Fitting a nanobody to a PadR family regulator

A surface that mixes acids, bases and rings poses a chemical problem: a charged side chain that suits one neighbour may repel the next, while a nonpolar one may cover groups that need hydrogen bonds. The site on this PadR family transcriptional regulator from Pseudonocardia was such a surface, spanning helix, strand and loop. All structures and effects on binding described here were computed rather than measured.

Target sequence: MMRSYVQAHLDLLLLAAIRAEPGDGAAVIRHLRERSGGKFAPSSQRVYAALHHLERNRLVERYPEPRRYTLTNSGRRSLEMKRKELDSFVAGVHAVLGQGGAKARPTRAPAASPGSRSPRRG

Starting nanobody: QVQLQESGGGLVQAGGSLRLSCAASGSSFPIYYMGWYRQAPGKQREFVAISGSRKIEYAGSVKGRFTISRDNAKNTVYLQMNSLEPEDTAVYYCNVMDASGDYWGQGTQVTVSA

The two are predicted to dock like this:
């Protein structure tokens, strides 16, 4: 339920938390929980593994003193891309659900296809 | 739970050398980084050296004198400390991180006499 949605978007949430408040892994976990009113509480295990993945992909940098993560330039670009993809998805969901009367942001989803997936067949 | 076993501390005269070791056991996950911090009496714990996921880093005060190395098969990190000075006197703490968290050793005393 909520846990599955948090897991599916964990990289986005971590990049956002780090941009807002650079800190260590405990600080990132705390930030997510507090900003979401307790709704986003991924396990420490998943958070630390995801942070390691983001670091190896050079989306974040870890500093030993003070101990903290910060976004790289690539990390900031990735955050923007992921946010736009999520916004486009949410707009599509609203359109299917029949969000009518308010003329909500109607169709101007980016031309970039969020459904385009890597054809990573090996 | 990760368990850390530190060794190699002791008393040495200025200009001498020591080699610290820290073996990590009980981890169910790959270890992401291993490193060393130190704390002198009346001071805050400070960074010394880290063998991270992509690079090795040193505090400026030890660069050129200390060398960190790591044996991934044994999950063991070493700190070779050369040209020791009285200002290097401190408790040295091993620090290890894996997916379950951040772990600290109990510390090993290094004392450098003038």
């Amino acid at each position: 339920m909520m846990r599955s949605y948090v897991q599916a978007h964990l990289d986005l949430l971590l990049l956002a938390a780090i941009r807002a408040e650079p800190g260590d892994g405990a600080a990132v976990i705390r930030h997510l929980r507090e900003r979401s009113g307790g709704k986003f509480a991924p396990s420490s295990q998943r958070v630390y593994a995801a942070l390691h993945h983001l670091e190896r992909n050079r989306l974040v940098e870890r500093y030993p003193e003070p101990r903290r993560y910060t976004l790289t330039n690539s990390g900031r670009r990735s955050l923007e891309m992921k946010r736009k993809e999520l916004d486009s998805f949410v707009a599509g969901v609203h359109a299917v659900l029949g969000q009518g009367g308010a003329k909500a942001r109607p169709t101007r989803a980016p031309a970039a296809s969020p459904g385009s997936r890597s054809p990573r067949r090996g | 739970q990760v368990q850390l076993q530190e060794s190699g501390g002791g008393l040495v005269q200025a200009g001498g050398s020591l080699r610290l070791s820290c073996a990590a056991s009980g981890s169910s996950f790959p270890i992401y980084y291993m490193g060393w911090y130190r704390q002198a009496p009346g001071k805050q714990r400070e960074f010394v050296a880290i063998s991270g996921s992509r690079k090795i880093e040193y505090a400026g005060s030890v660069k050129g004198r200390f060398t960190i190395s790591r044996d991934n098969a044994k999950n063991t990190v070493y700190l070779q400390m050369n040209s020791l000075e009285p200002e290097d006197t401190a408790v040295y703490y091993c620090n290890v991180m894996d997916a379950s968290g951040d772990y600290w050793g109990q510390g090993t005393q290094v004392t450098v006499s003038a």

Residues were numbered sequentially along each chain, not by an antibody scheme. Initially, the nanobody's CDR1 loop lay against target Q45, A49, H52 and R62, CDR2 met target E55, R58, E61 and P64, and CDR3 reached target Y48 and R67. Each round made substitutions in the reference, meaning the best nanobody so far.

1. With Y32->L in CDR1 and A99->G in CDR3, the nanobody was predicted to bind worse. Y32 had rested on target A49 and H52, while A99 only grazed that region. The variant could not be placed reliably, so its contacts offered no explanation.

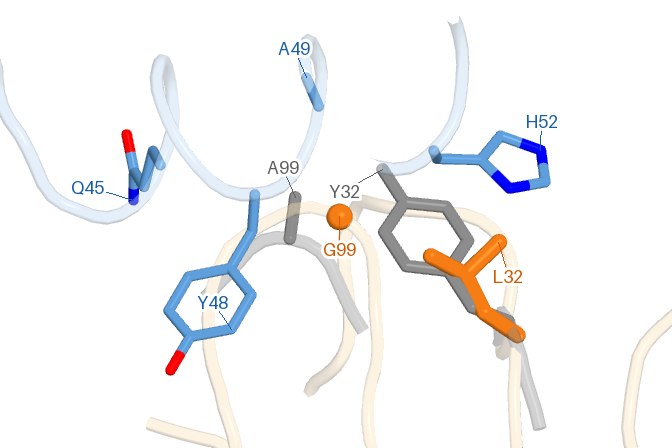
Y32->L and A99->G, with old side chains in gray, new ones in orange, and target Q45, Y48, A49 and H52 in blue. These views use one predicted model apiece and draw its polar contacts as dashes; a bond that most other predictions lack is treated as absent in the text.

2. Pairing Y33->W in CDR1 with S53->G in CDR2 gave worse predicted binding. Y33 had lain against target R62, and S53 had hydrogen-bonded to target E55. Glycine has no hydroxyl to offer, but the pose was uncertain and neither substitution was isolated.

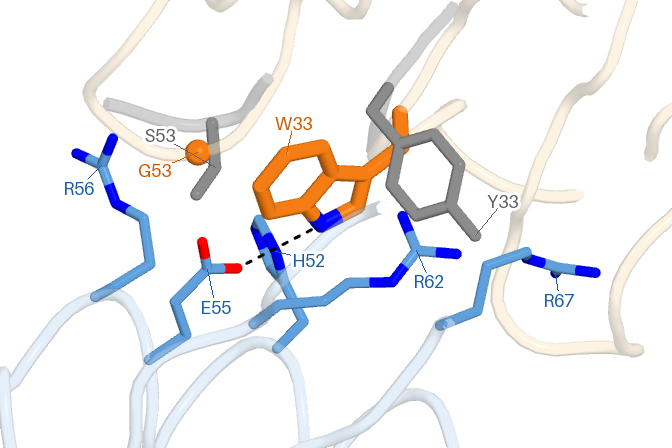
Y33->W and S53->G beside target H52, E55, R56 and R62.

3. The combination of Y33->N and S53->G was also predicted to bind worse. It removed both the ring beside target R62 and the hydroxyl bonded to target E55. No dependable pose showed what replaced them.

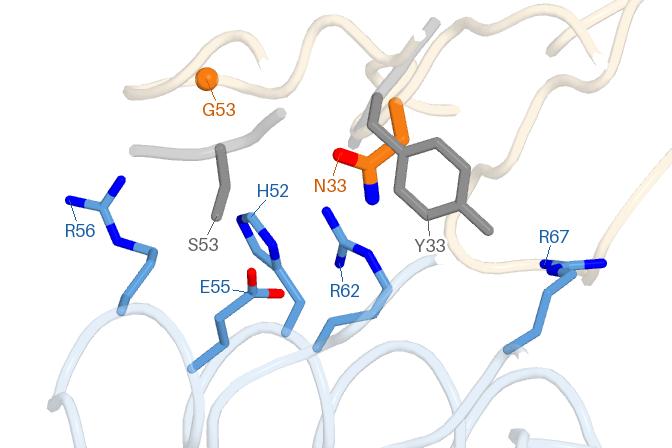
Y33->N and S53->G beside target H52, E55, R56 and R62.

4. The CDR1 substitutions F29->N and Y32->F left predicted binding about the same and were not kept. N29 largely withdrew from target Q45, whereas F32 held target A49 and H52 and added Y48. The hydroxyl of binder Y32 therefore seemed dispensable.

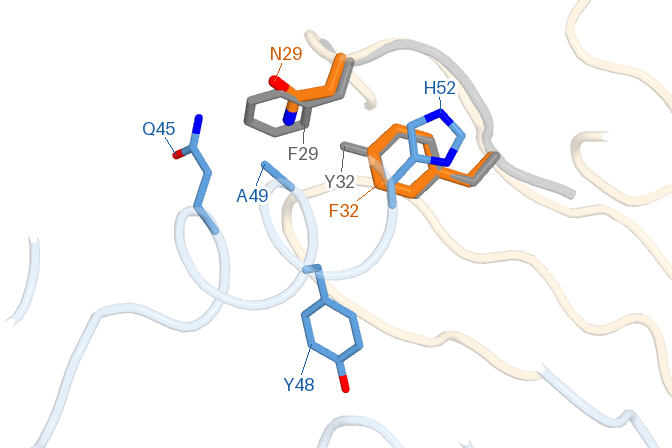
F29->N and Y32->F near target Q45, Y48, A49 and H52.

5. A variant carrying S53->L and R54->E in CDR2 was predicted to bind far worse. S53 had bonded to target E55, and R54 had formed a salt bridge with target E61. A glutamate near these acids might be repelled, although no reliable pose supported that inference.

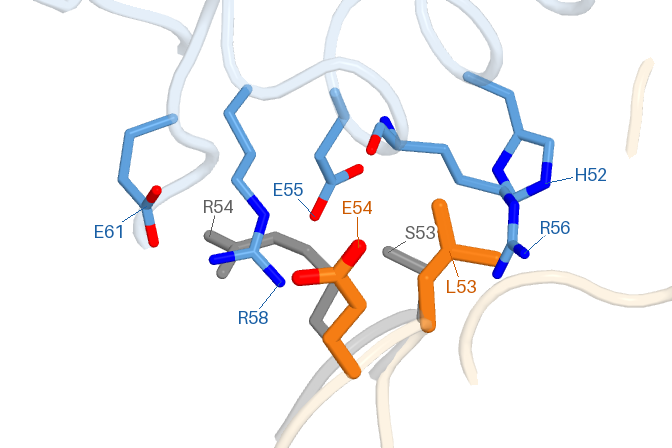
S53->L and R54->E, laid onto the earlier pose, near target E55, R58 and E61.

6. Predicted binding was worse with R54->N in CDR2 and N95->Q in CDR3. Asparagine lacks the charge with which R54 had paired with target E61, and N95 had only brushed target R67. The new geometry was uncertain, leaving the cause open.

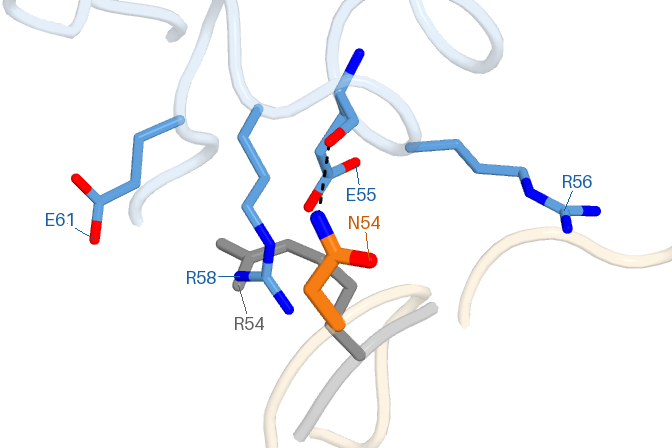
R54->N near target E55, R56, R58 and E61.

7. On its own, Y33->F was predicted to make binding far worse. It removed only the hydroxyl from the ring lying against target R62. That suggested a polar role for the group in this reference, but no trustworthy pose emerged to explain the loss.

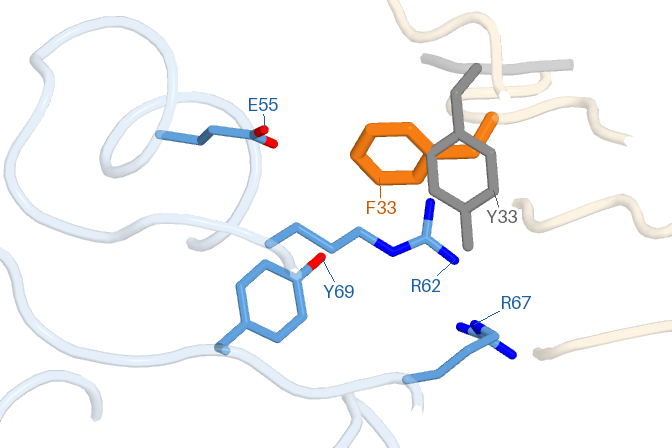
Y33->F among target E55, R62, R67 and Y69.

8. The CDR3 substitution A99->P yielded a nanobody predicted to bind far worse. Alanine had merely skimmed target S44, Q45, Y48 and A49. Proline restricts the backbone and removes its amide hydrogen, so it may have distorted the loop, though the variant's placement was unresolved.

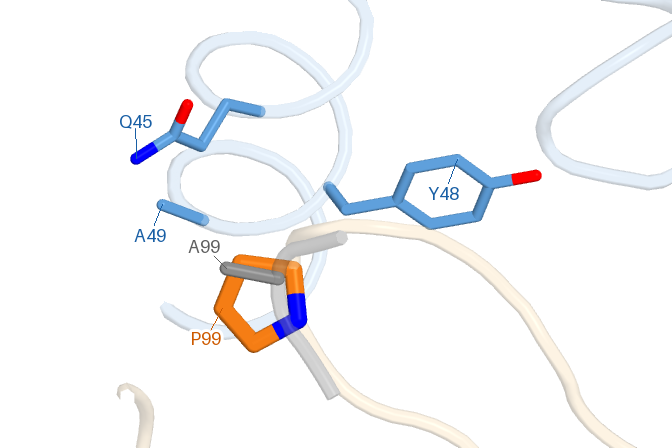
A99->P, laid onto the earlier pose, near target Q45, Y48 and A49.

9. Introducing S53->Y in CDR2 made little difference to predicted binding, and the reference stood. The hydrogen bond to target E55 disappeared and tyrosine found no lasting partner, which suggested that this bond was not essential.

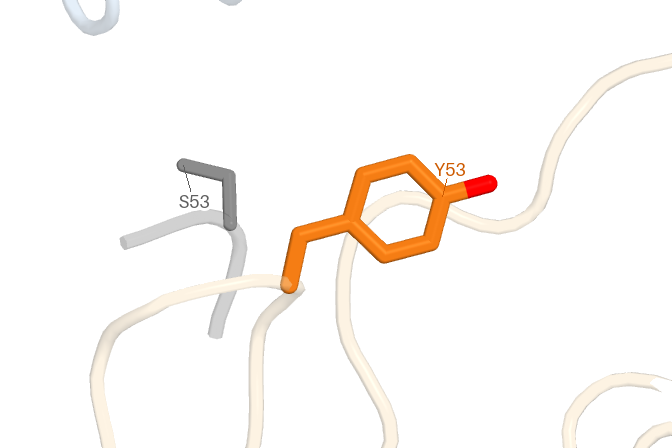
S53->Y, with the old binder laid onto the new pose and no target residue close enough to draw.

10. Together, R54->Y in CDR2 and M97->E in CDR3 were predicted to worsen binding. Y54 traded the salt bridge with target E61 for packing and a hydrogen bond at target E55. E97 stayed against target Y48 and added a salt bridge to R62 and a hydrogen bond to Y69, while binder N95 bonded to target R67. These gains did not explain the result; stripping water from the new carboxylate may have cost more than they returned.

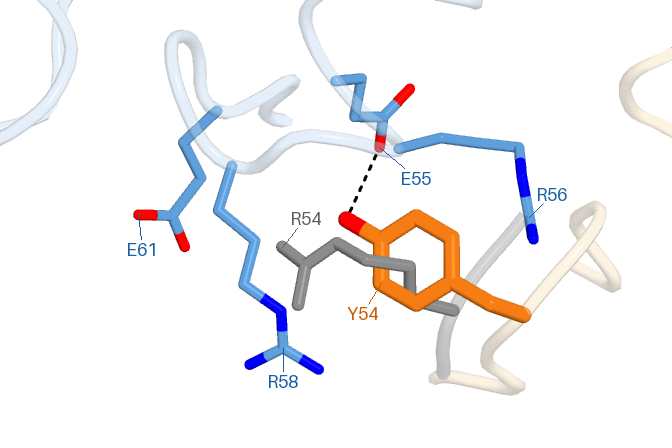
R54->Y near target E55, R56, R58 and E61.

11. With I50->M and E57->Y in CDR2, the nanobody was predicted to bind better and became the reference. M50 settled on target P64, which isoleucine had scarcely reached. E57 had met only target P64, but Y57 covered Y63 too and hydrogen-bonded to target E61 and the R62 backbone. Binder K55 gained packing on target E61, while framework Y37 lost its packing on target R67. Exchanging an acid for a hydrogen-bond donor near target E61 plausibly helped, although neither substitution was tested alone.

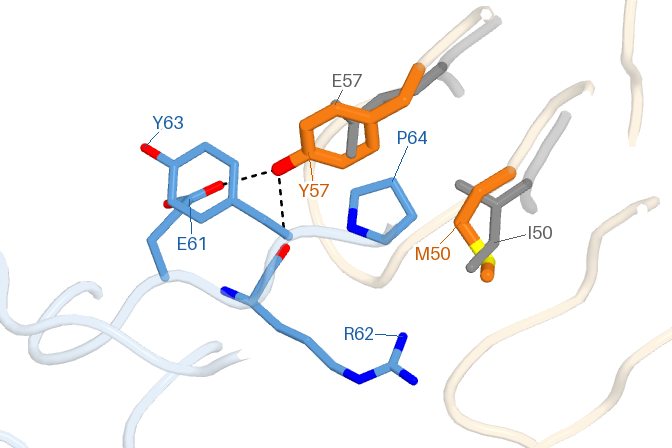
I50->M and E57->Y along target E61, R62, Y63 and P64.

12. The CDR1 pair Y32->V and Y33->E was predicted to bind far worse. V32 kept target H52 but gave up Y48 and A49. In the new reference, Y33 had hydrogen-bonded to target E55; E33 instead set a like charge beside it, perhaps outweighing a new salt bridge with target R62. Binder Y57 also lost its bond to target E61.

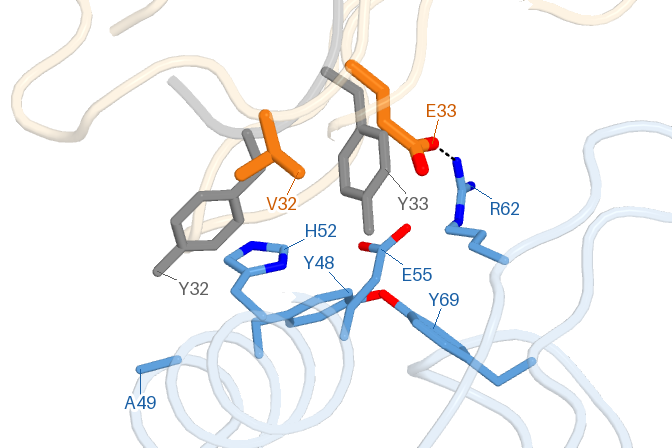
Y32->V and Y33->E near target Y48, H52, E55 and R62.

13. Combining Y32->L in CDR1 with Y57->H in CDR2 made predicted binding far worse. L32 retained only target H52. H57 still covered target Y63 and P64 but lost the hydrogen bonds to E61 and the R62 backbone, possibly because histidine has a shorter reach.

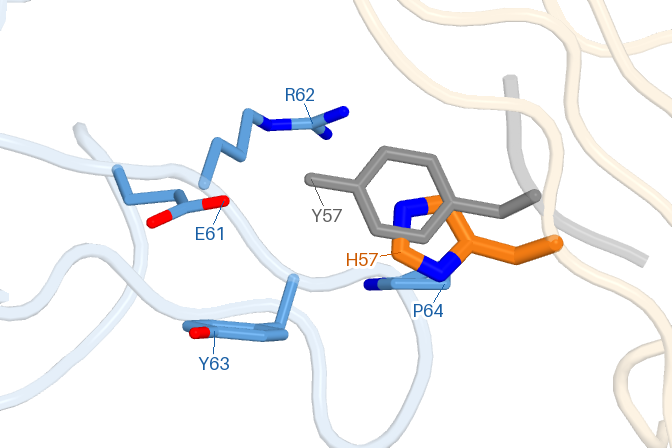
Y57->H along target E61, R62, Y63 and P64.

14. After F29->W and Y33->W in CDR1, predicted binding was essentially unchanged, so neither was kept. W29 remained on target Q45, and W33 preserved the contacts with target E55 and R62 while reaching P64. Gains elsewhere, including a salt bridge from binder D102 to target R62, brought no evident net benefit.

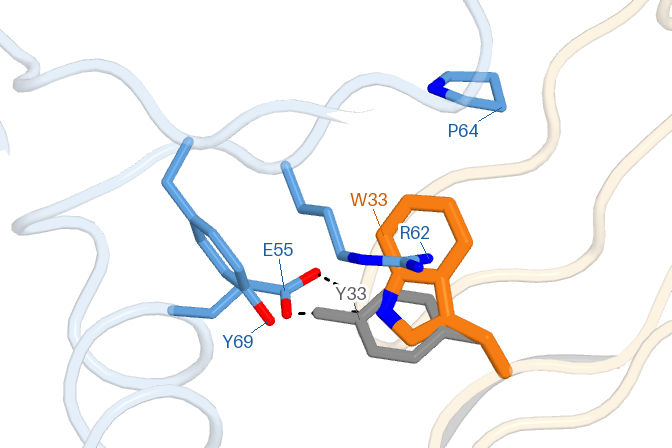
Y33->W among target E55, R62, P64 and Y69.

15. The variant with Y33->F in CDR1 and R54->W in CDR2 was predicted to bind better and became the reference. W54 gave up the salt bridge with target E61, kept a hydrogen bond to the E55 backbone, and spread over target E55, R58, E61 and T72. Broader packing and removal of a positive charge beside target R58 may have helped. F33 lost its hydrogen bond to target E55 but stayed against E55 and R62. A substitution that was costly in round 7 was thus accommodated among different neighbours.

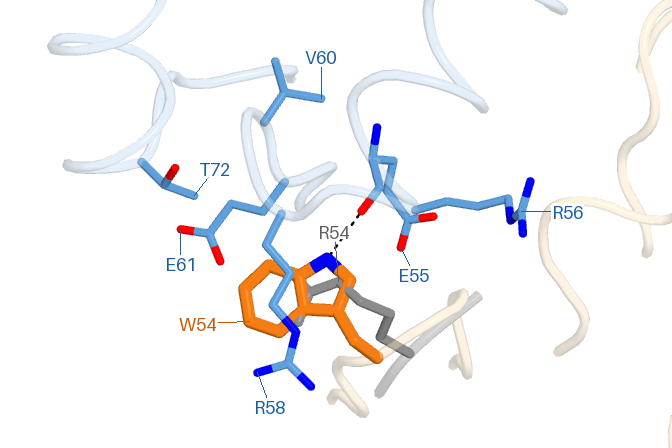
R54->W near target E55, R58, E61 and T72.

16. Making Y32->L in CDR1 and A99->E in CDR3 led to far worse predicted binding. L32 released target Y48 and A49, E99 pressed against target A49, and binder S53 left target R56. A carboxylate may have been ill suited to this fairly nonpolar patch, but its effect was not isolated.

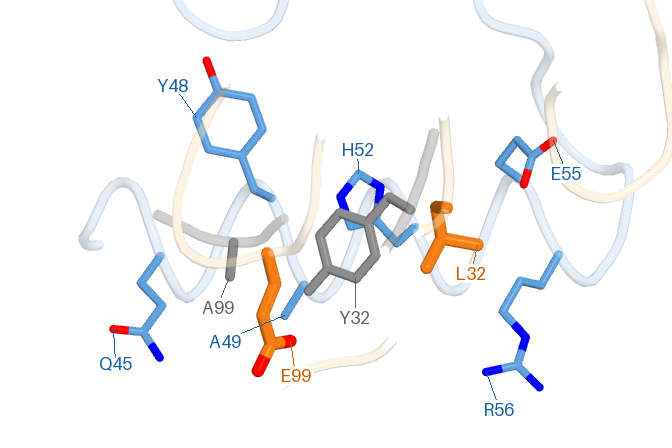
Y32->L and A99->E near target Y48, A49, H52 and R56.

17. With F29->L in CDR1 and Y57->R in CDR2, the nanobody was predicted to bind far worse. Position 29 hardly met target Q45 either way. R57 kept tyrosine's packing and backbone hydrogen bond and formed a salt bridge with target E61, so the contacts did not account for the decline.

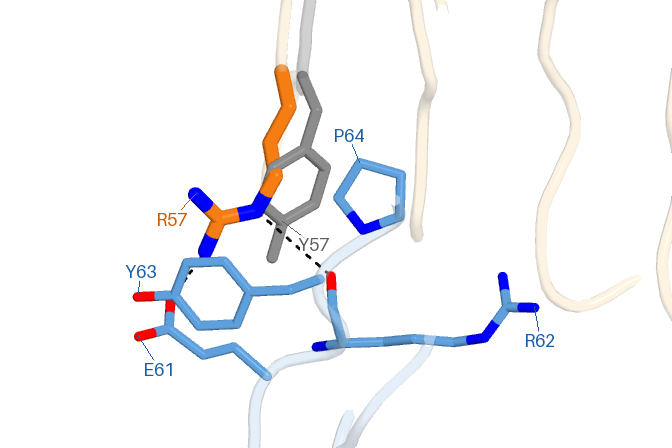
Y57->R along target E61, R62, Y63 and P64.

18. Alone, Y32->V in CDR1 was predicted to make the nanobody bind better, and it was kept. Valine held target H52 but released Y48 and A49, against which binder A99 now settled. Binder K55 regained packing on target E61, although Y57 lost its bond to the target R62 backbone. The compact side chain may have let CDR3 approach the helix. In hindsight, the loss in round 12 probably reflected Y33->E or the different reference.

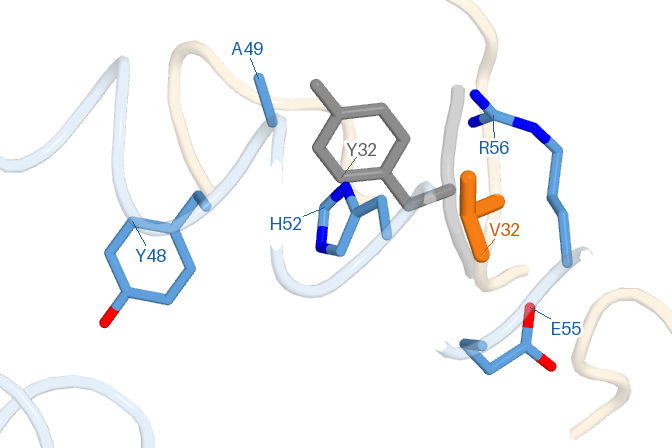
Y32->V near target Y48, A49, H52, E55 and R56.

The best design came from round 18. It carried Y32->V, Y33->F, I50->M, R54->W and E57->Y, had a confidently modelled interface, and was predicted to bind far better than the starting nanobody.

Final sequence: QVQLQESGGGLVQAGGSLRLSCAASGSSFPIVFMGWYRQAPGKQREFVAMSGSWKIYYAGSVKGRFTISRDNAKNTVYLQMNSLEPEDTAVYYCNVMDASGDYWGQGTQVTVSA

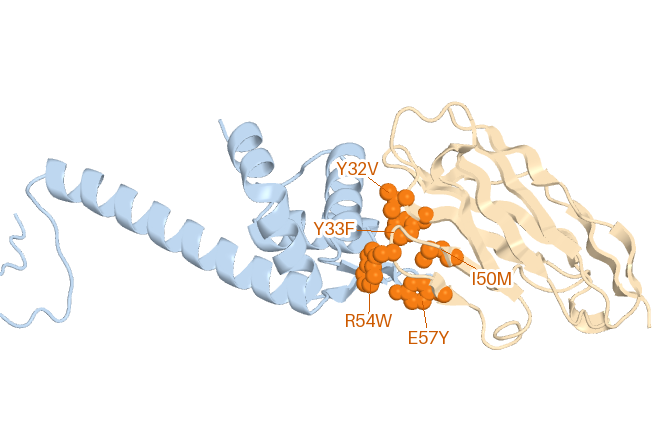
The final complex, with the target in pale blue, the binder in pale orange and side chains that differ from the start as orange spheres.

For this charged site, the predictions favored neutral side chains that combined packing with hydrogen bonding. In CDR2, that meant tryptophan at 54 across target E55, R58, E61 and T72, tyrosine at 57 along target E61 to P64, and methionine at 50 on target P64, though each arrived as part of a pair. Along the target helix, they favored a compact valine at binder position 32 with alanine at 99, and an aromatic ring at 33 against target E55 and R62. Binder F47 and M97 supplied further packing, and salt bridges persisted from binder K55 to target E61 and from binder D102 to target R67.

The predictions disfavored proline at binder position 99, and phenylalanine at 33 in the otherwise unchanged starting design. On the weaker evidence of paired substitutions, they also argued against acids at 33, 54, 97 or 99, leucine at 32, glycine at 53, and histidine or arginine at 57. An added salt bridge was, by itself, no sign of better predicted binding.